The target was a bacterial DNA binding domain-containing protein of the excisionase family.

Target sequence: MTEEKSENLDLLSAEEAAVYLGFSVDYIYRLARANRIPHVTFGRRFIFRKTDLYNWVGTMVQGA

Starting nanobody, numbered sequentially along the chain: EVQLLESGGGEVQPGGSLRLSCAASGFTISNFVMSWYRQAPGKQREWVSVIFVAGQTRYAESVKGRFTISRDNAKNTLYLQMSSLRAEDTAVYYCTSLQYDDDESLDPYPYWGQGTLVTVKP

Here is the predicted structure of the unmutated complex.
């Protein structure tokens, strides 16, 4: 059984994801459109889960 | 030019404490995701802790309750306060920042410091 509750409720807009990661909003959009950052498409918006962003950062910082 | 310079490592007895520092230059640490990693001899590098731009922190399960990541934005310095140290905490500890370059590769990349050695001895 996963601890789904608090992590699943932490959803971010592109602007909020930009603040969370220290990226520009334009860079967040470019990553999402290129499918290089975990995201969910909801209508015309990109939505980002904090848990997915946390795990994604881990894959980038692992290095070679 | 980006630089990360770790310090504060050394020998310590089990149950002891150390504070690691990572002095940053070439960028403002409060604007970047900052992390600590460690690598024990003969083992793969492992994540220890992260602090996100807005200040949210996360920790590897093996260090929760014993280690605290923090930053002093006036000094542009990242810290790792380590307590209740154990033999398995012996490793070279690395500071990282998550960087990106708008006009080259799309993917962000880690920038690594040189590391500081922590040895926990009986």
């Amino acid at each position: 059984m996963t601890e789904e509750k608090s992590e699943n409720l932490d959803l971010l807009s592109a602007e909020e994801a930009a603040v969370y990661l220290g990226f520009s909003v334009d860079y967040i959009y470019r990553l999402a459109r290129a499918n290089r950052i975990p995201h969910v498409t909801f209508g015309r918006r990109f939505i980002f889960r904090k848990t997915d962003l946390y795990n994604w950062v881990g894959t980038m910082v692992q290095g070679a | 030019e980006v630089q990360l310079l770790e310090s504060g490592g050394g020998e310590v007895q089990p149950g002891g404490s150390l504070r690691l520092s990572c002095a940053a230059s070439g960028f403002t640490i409060s604007n970047f995701v900052m992390s600590w990693y460690r690598q024990a001899p003969g083992k793969q590098r492992e994540w220890v802790s992260v602090i996100f731009v807005a200040g949210q922190t996360r920790y590897a399960e093996s260090v929760k309750g014993r280690f605290t990541i923090s930053r002093d934005n006036a000094k542009n310095t990242l810290y790792l306060q380590m307590s209740s140290l154990r033999a398995e905490d012996t490793a070279v500890y690395y500071c990282t920042s998550l960087q990106y370059d708008d006009d080259e590769s799309l993917d962000p990349y880690p920038y690594w410091g040189q590391g500081t050695l922590v040895t926990v001895k009986p």

All structures and binding outcomes described here were predicted by computer rather than measured.

Consider D102Y in CDR3, which left predicted binding about where it was. The aspartate had formed a salt bridge with target R30. The tyrosine instead lay against target D26, Y27 and R30, and its backbone hydrogen-bonded to R30. These contacts may have made up for the lost charge pair, and the starting design remained the parent.

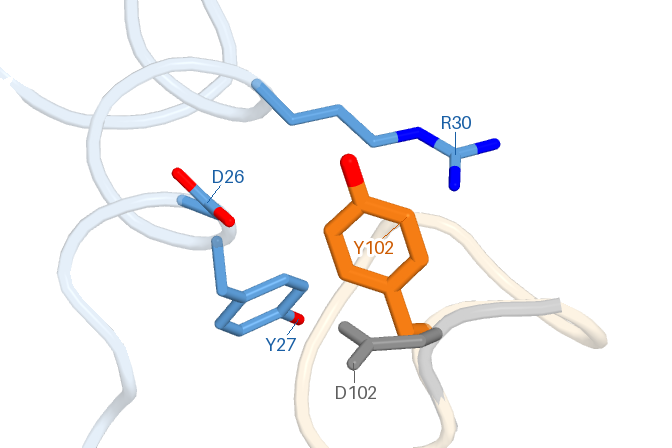
D102Y beside target D26, Y27 and R30, with the old side chain in gray, the new one in orange and target residues in blue. These views use one predicted model apiece and draw its polar contacts as dashes; the text follows the consensus of the predictions, so the two can differ.

With P110V in CDR3, the modelled complex seemed about as tightly bound as the parent's. Proline had touched target M60 and V61, whereas valine reached only V61, and binder Q56 lost contact with target Y20. Another small nonpolar residue was apparently adequate here, but the mutation was not kept.

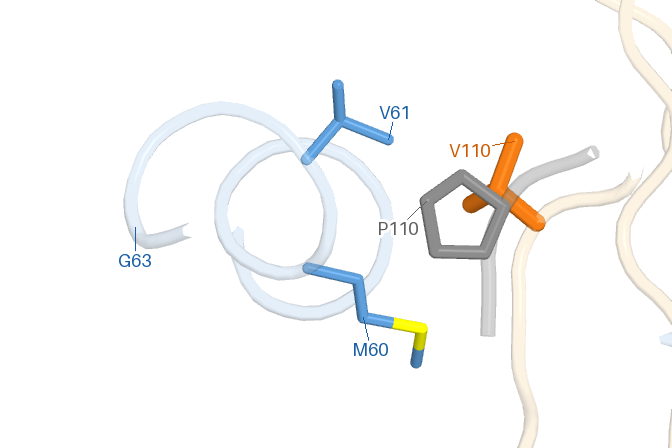
P110V near target M60, V61 and G63.

The variant carrying L98Q in CDR3 was predicted to bind more weakly than the parent. Leucine had rested against target F23 and V57, both hydrophobic. The variant could not be placed reliably, so its contacts were unknown. A plausible cost was burying a polar amide without hydrogen-bond partners.

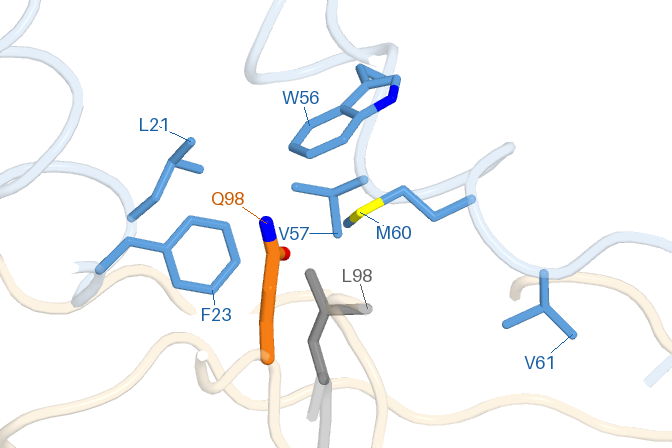
L98Q among target L21, F23, W56, V57, M60 and V61.

With Y100L in CDR3, predicted binding weakened. The tyrosine had packed against target F23 and Y27 and hydrogen-bonded to the backbone of target S24. No trustworthy pose emerged for the variant, but leucine has neither an aromatic ring nor a hydroxyl, and either loss could have mattered.

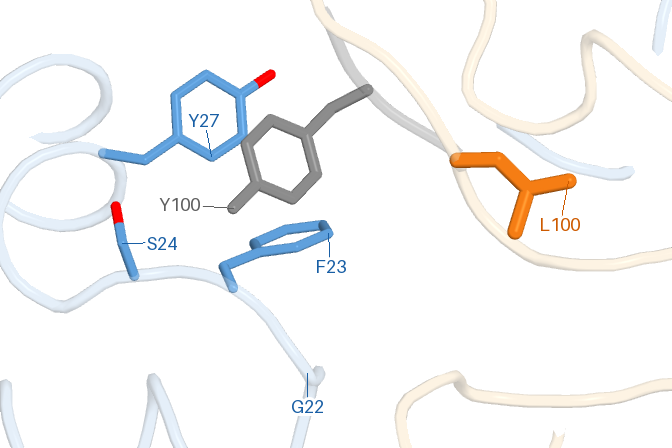
Y100L, laid onto the parent's pose, with target G22, F23, S24 and Y27.

Against the parent, Q56T in CDR2 likely tied on predicted binding. Glutamine had leaned on target Y20, while the shorter threonine only grazed target K50. Binder W112 gained a contact with target A64, which may have offset the loss. The parent was retained.

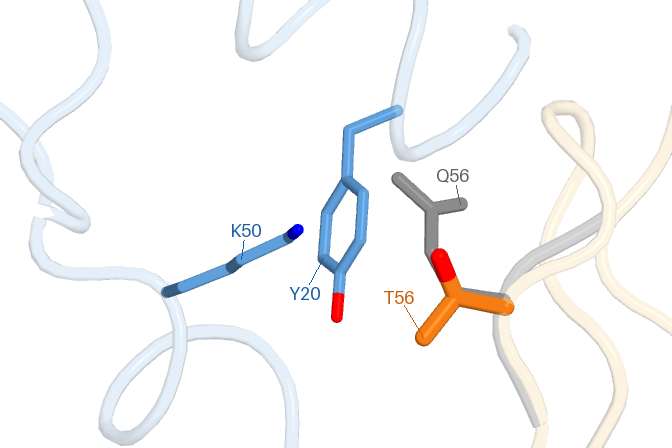
Q56T near target Y20 and K50.

Adding D107V to CDR3 was expected to make little difference to binding. The aspartate's packing and salt bridge with target R36 gave way to a hydrogen bond from the valine backbone to target Y27. Binder L106 exchanged its own hydrogen bond to Y27 for packing, and the backbones of binder D103 and S105 bonded to target R30 and R36, respectively. The loop seemed able to compensate for the missing charge, and the mutation was not carried forward.

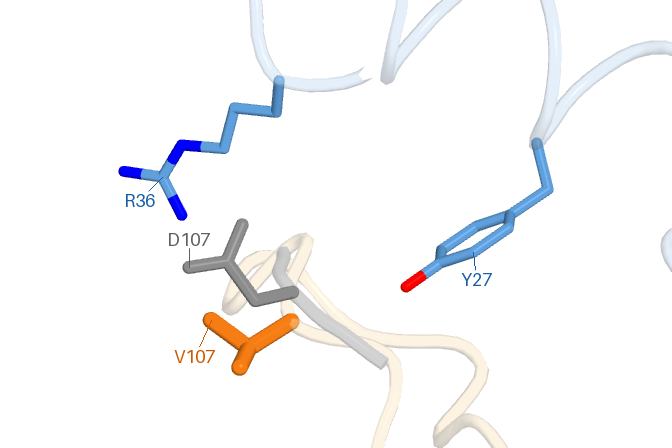
D107V with target Y27 and R36.

Consider P108Y in CDR3, which left modelled binding roughly unchanged. Proline had sat against target F23, W56 and M60. Tyrosine kept the latter two, traded F23 for target L31 and hydrogen-bonded to the backbone of target R36. Binder D107 lost its packing and salt bridge with R36 but made a backbone hydrogen bond to target Y27, while binder D102 bonded to target S24. Gains and losses appeared to cancel, and proline stayed.

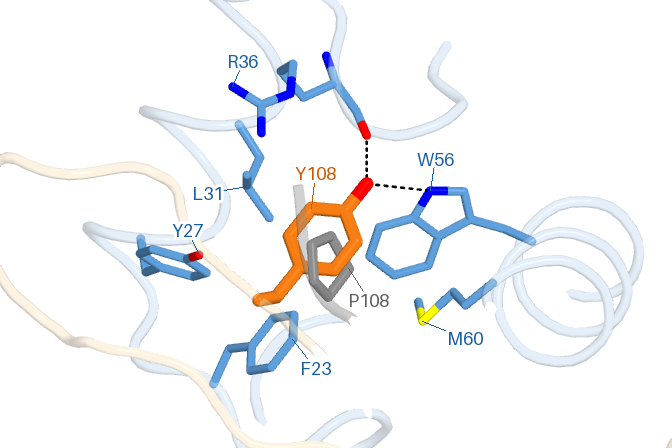
P108Y among target F23, Y27, L31, R36, W56 and M60.

With V33Y in CDR1, the computed complex seemed just about as tightly bound. Valine had contacted target L21, whereas the longer tyrosine reached target V57. Binder D107 picked up target M60, and binder L98 lost target F23. One hydrophobic contact seemed to substitute for another, and the parent was unchanged.

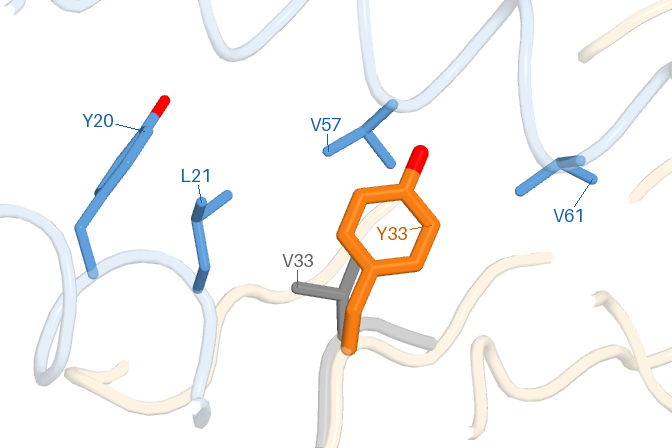
V33Y near target Y20, L21, V57 and V61.

The variant carrying V53A in CDR2 was predicted to bind more strongly and became the parent. Valine had packed against target Y20, whereas alanine made a backbone-to-backbone hydrogen bond with it. Trimming the branched side chain probably let the main chains approach each other. Binder D107 also gained target M60 and binder L98 lost target F23, but the same shifts had accompanied the neutral V33Y, so the hydrogen bond was the likelier explanation.

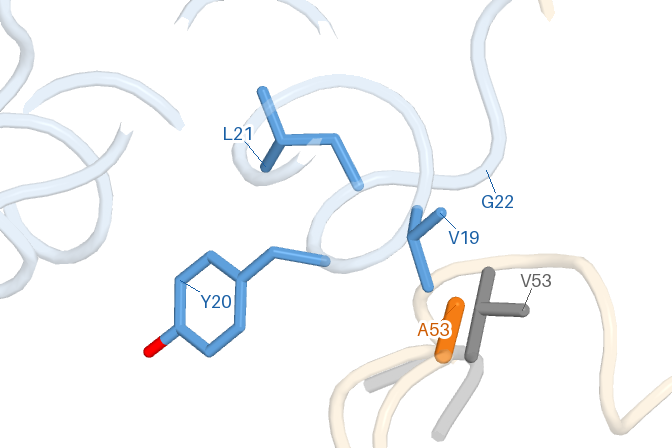
V53A beside target V19, Y20, L21 and G22.

With D102E, predicted binding held steady. In the new parent, aspartate had both a salt bridge and a backbone hydrogen bond to target R30. Glutamate kept the salt bridge, lost the hydrogen bond and packed against target Y27 and R30. Together with the tyrosine result, this suggested a tolerant position, and aspartate was retained.

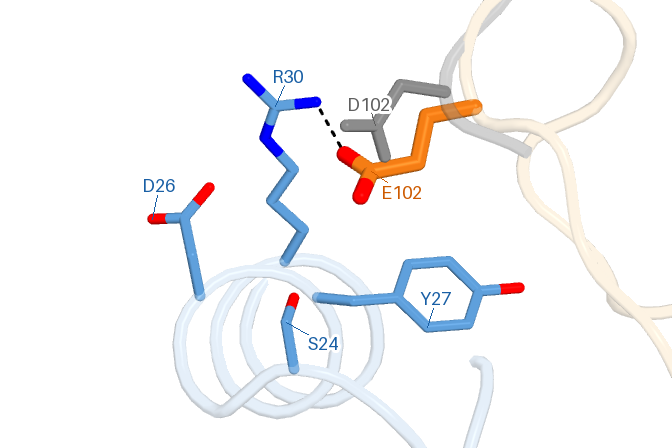
D102E with target S24, D26, Y27 and R30.

Against the parent that now carried A53, V33Y likely lost on predicted binding. The valine's contact with target L21 was replaced by tyrosine contacts with target V57 and V61. Binder F52 also came away from L21, and A53 lost its backbone hydrogen bond to target Y20. The bulky ring may have disrupted a close fit that the earlier parent lacked, which would explain why the same mutation had been harmless before.

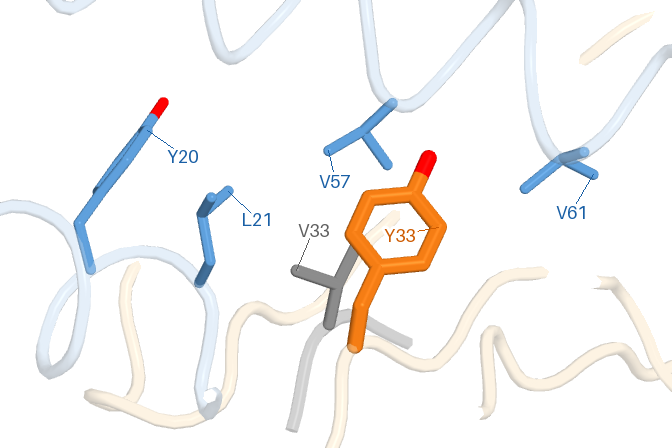
V33Y in the A53 parent, near target Y20, L21, V57 and V61.

Adding Q56D to the binder was predicted to make binding tighter, and this variant became the parent. Glutamine had only rested against target Y20, while aspartate kept that contact and added a hydrogen bond to it. A short carboxylate is a good acceptor for a tyrosine hydroxyl. Threonine had made no such bond and brought no gain, so shortening alone was probably not the reason.

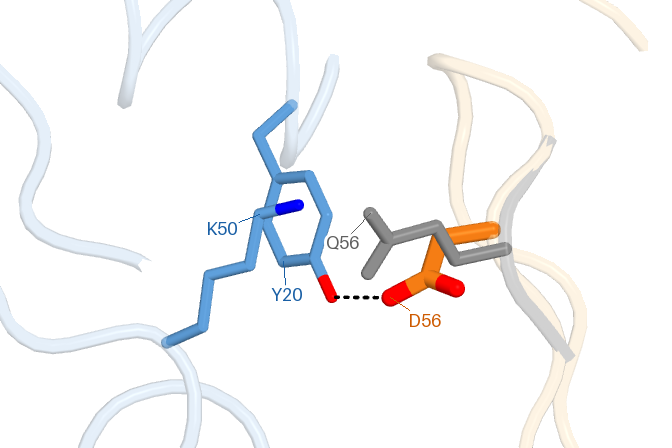
Q56D beside target Y20 and K50.

Consider F32S in CDR1, which improved computed binding and was carried forward with V53A and Q56D. Phenylalanine and serine each made only glancing contact with target L21, so the contacts did not explain the gain. A small polar residue may simply have suited the loop better than a large ring with little to pack against.

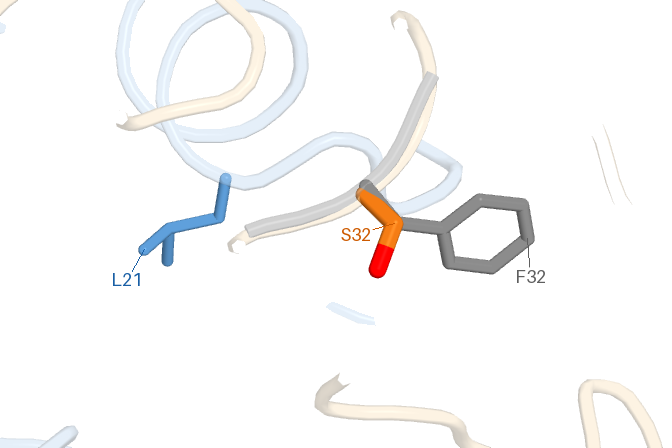
F32S near target L21.

With P108L, the modelled complex seemed more loosely bound. Leucine met target F23, W56 and M60, just as proline had. Binder L98 gained target V61 and binder L106 gained target L31, while binder D107 lost M60. These changes offered no clear cause. Proline may have helped to hold CDR3 in shape, a benefit that tyrosine, in an earlier parent, could have offset with new hydrogen bonds.

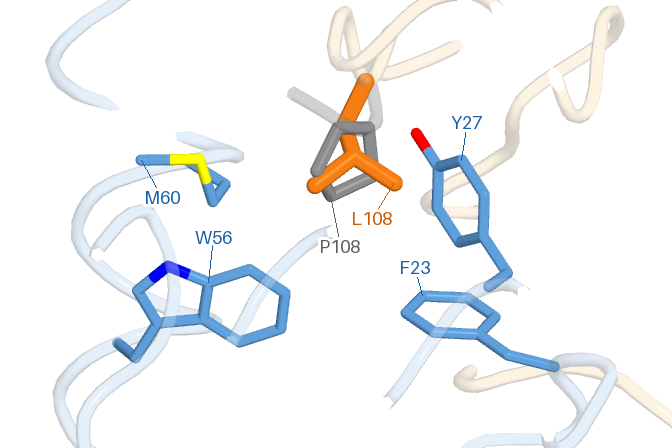
P108L among target F23, Y27, W56 and M60.

The variant carrying R58F in CDR2 was predicted to bind about as strongly as the parent. Both side chains lay against target Y54, suggesting that packing there did not depend on a positive charge. Binder F52 gained target V57 and binder D56 formed a salt bridge with target K50, but binder A54 lost target V19. The mutation was not kept.

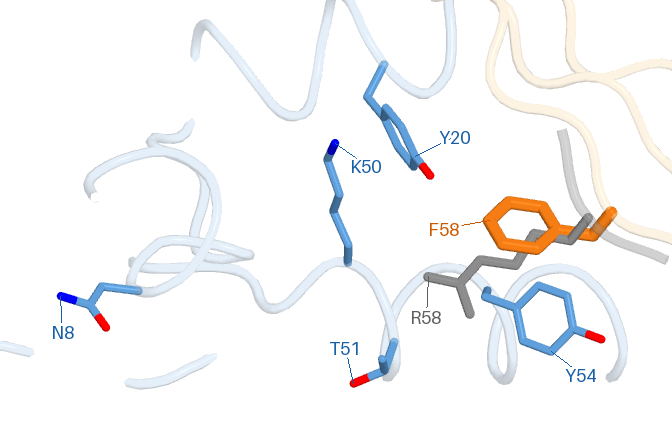
R58F with target N8, Y20, K50, T51 and Y54.

With S32Y, predicted binding weakened, and serine stayed. Like serine, tyrosine scarcely reached target L21, so direct contacts again gave no explanation. Both aromatic residues tried here ranked below serine, which suggested that small size mattered more than having a hydroxyl.

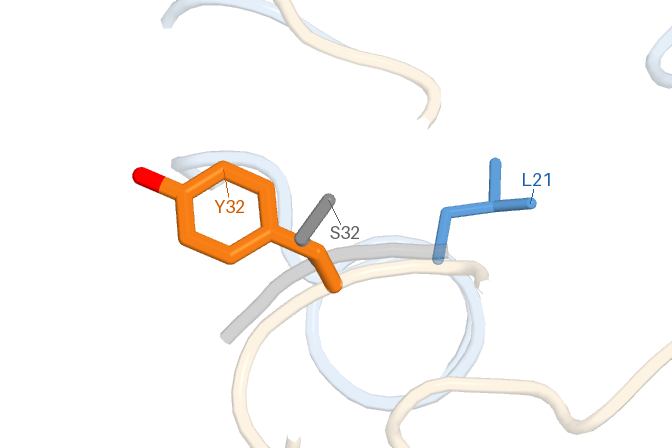
S32Y near target L21.

The best design of the series combined F32S, V53A and Q56D. It ranked far above the start in predicted binding, and its interface was modelled with confidence.

Final sequence: EVQLLESGGGEVQPGGSLRLSCAASGFTISNSVMSWYRQAPGKQREWVSVIFAAGDTRYAESVKGRFTISRDNAKNTLYLQMSSLRAEDTAVYYCTSLQYDDDESLDPYPYWGQGTLVTVKP

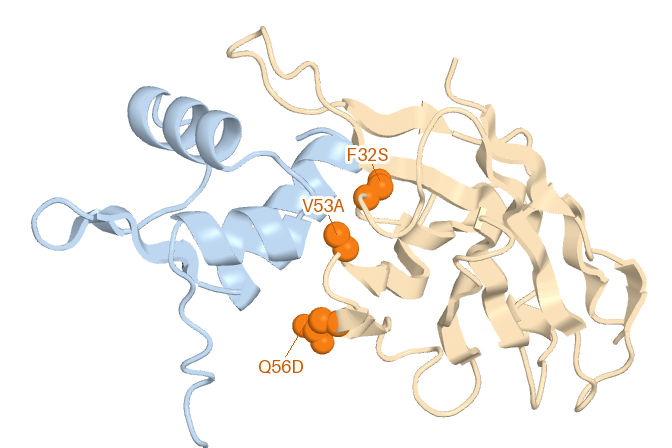
The whole final complex, with the target in pale blue, the binder in pale orange and the side chains that differ from the start as orange spheres.

Overall, the predictions favored a binder that covered the target's hydrophobic surface and fitted closely around target Y20. In CDR2, this meant a small alanine at 53, with the backbones of binder A53 and A54 both bonded to that of Y20, and an aspartate at 56 to bond to its side chain. In CDR1, they favored a small serine at 32 and a compact valine at 33 against target L21.

In CDR3, the preferred residues were a nonpolar leucine at 98, which ended up against target V57 and M60, a tyrosine at 100 for target F23, S24 and Y27, and a proline at 108 for target F23, W56 and M60, although tyrosine tied there. Binder W47, V50 and F52 covered target Y54, and binder Y37 and W112 covered target V61, but these positions were never varied.

The substitutions tried at binder 58, 102, 107 and 110 made little difference, and neither salt bridge to target R30 or R36 appeared essential on its own. The predictions argued against glutamine at 98, leucine at 100 or 108, an aromatic ring at 32, and tyrosine at 33 once alanine occupied 53.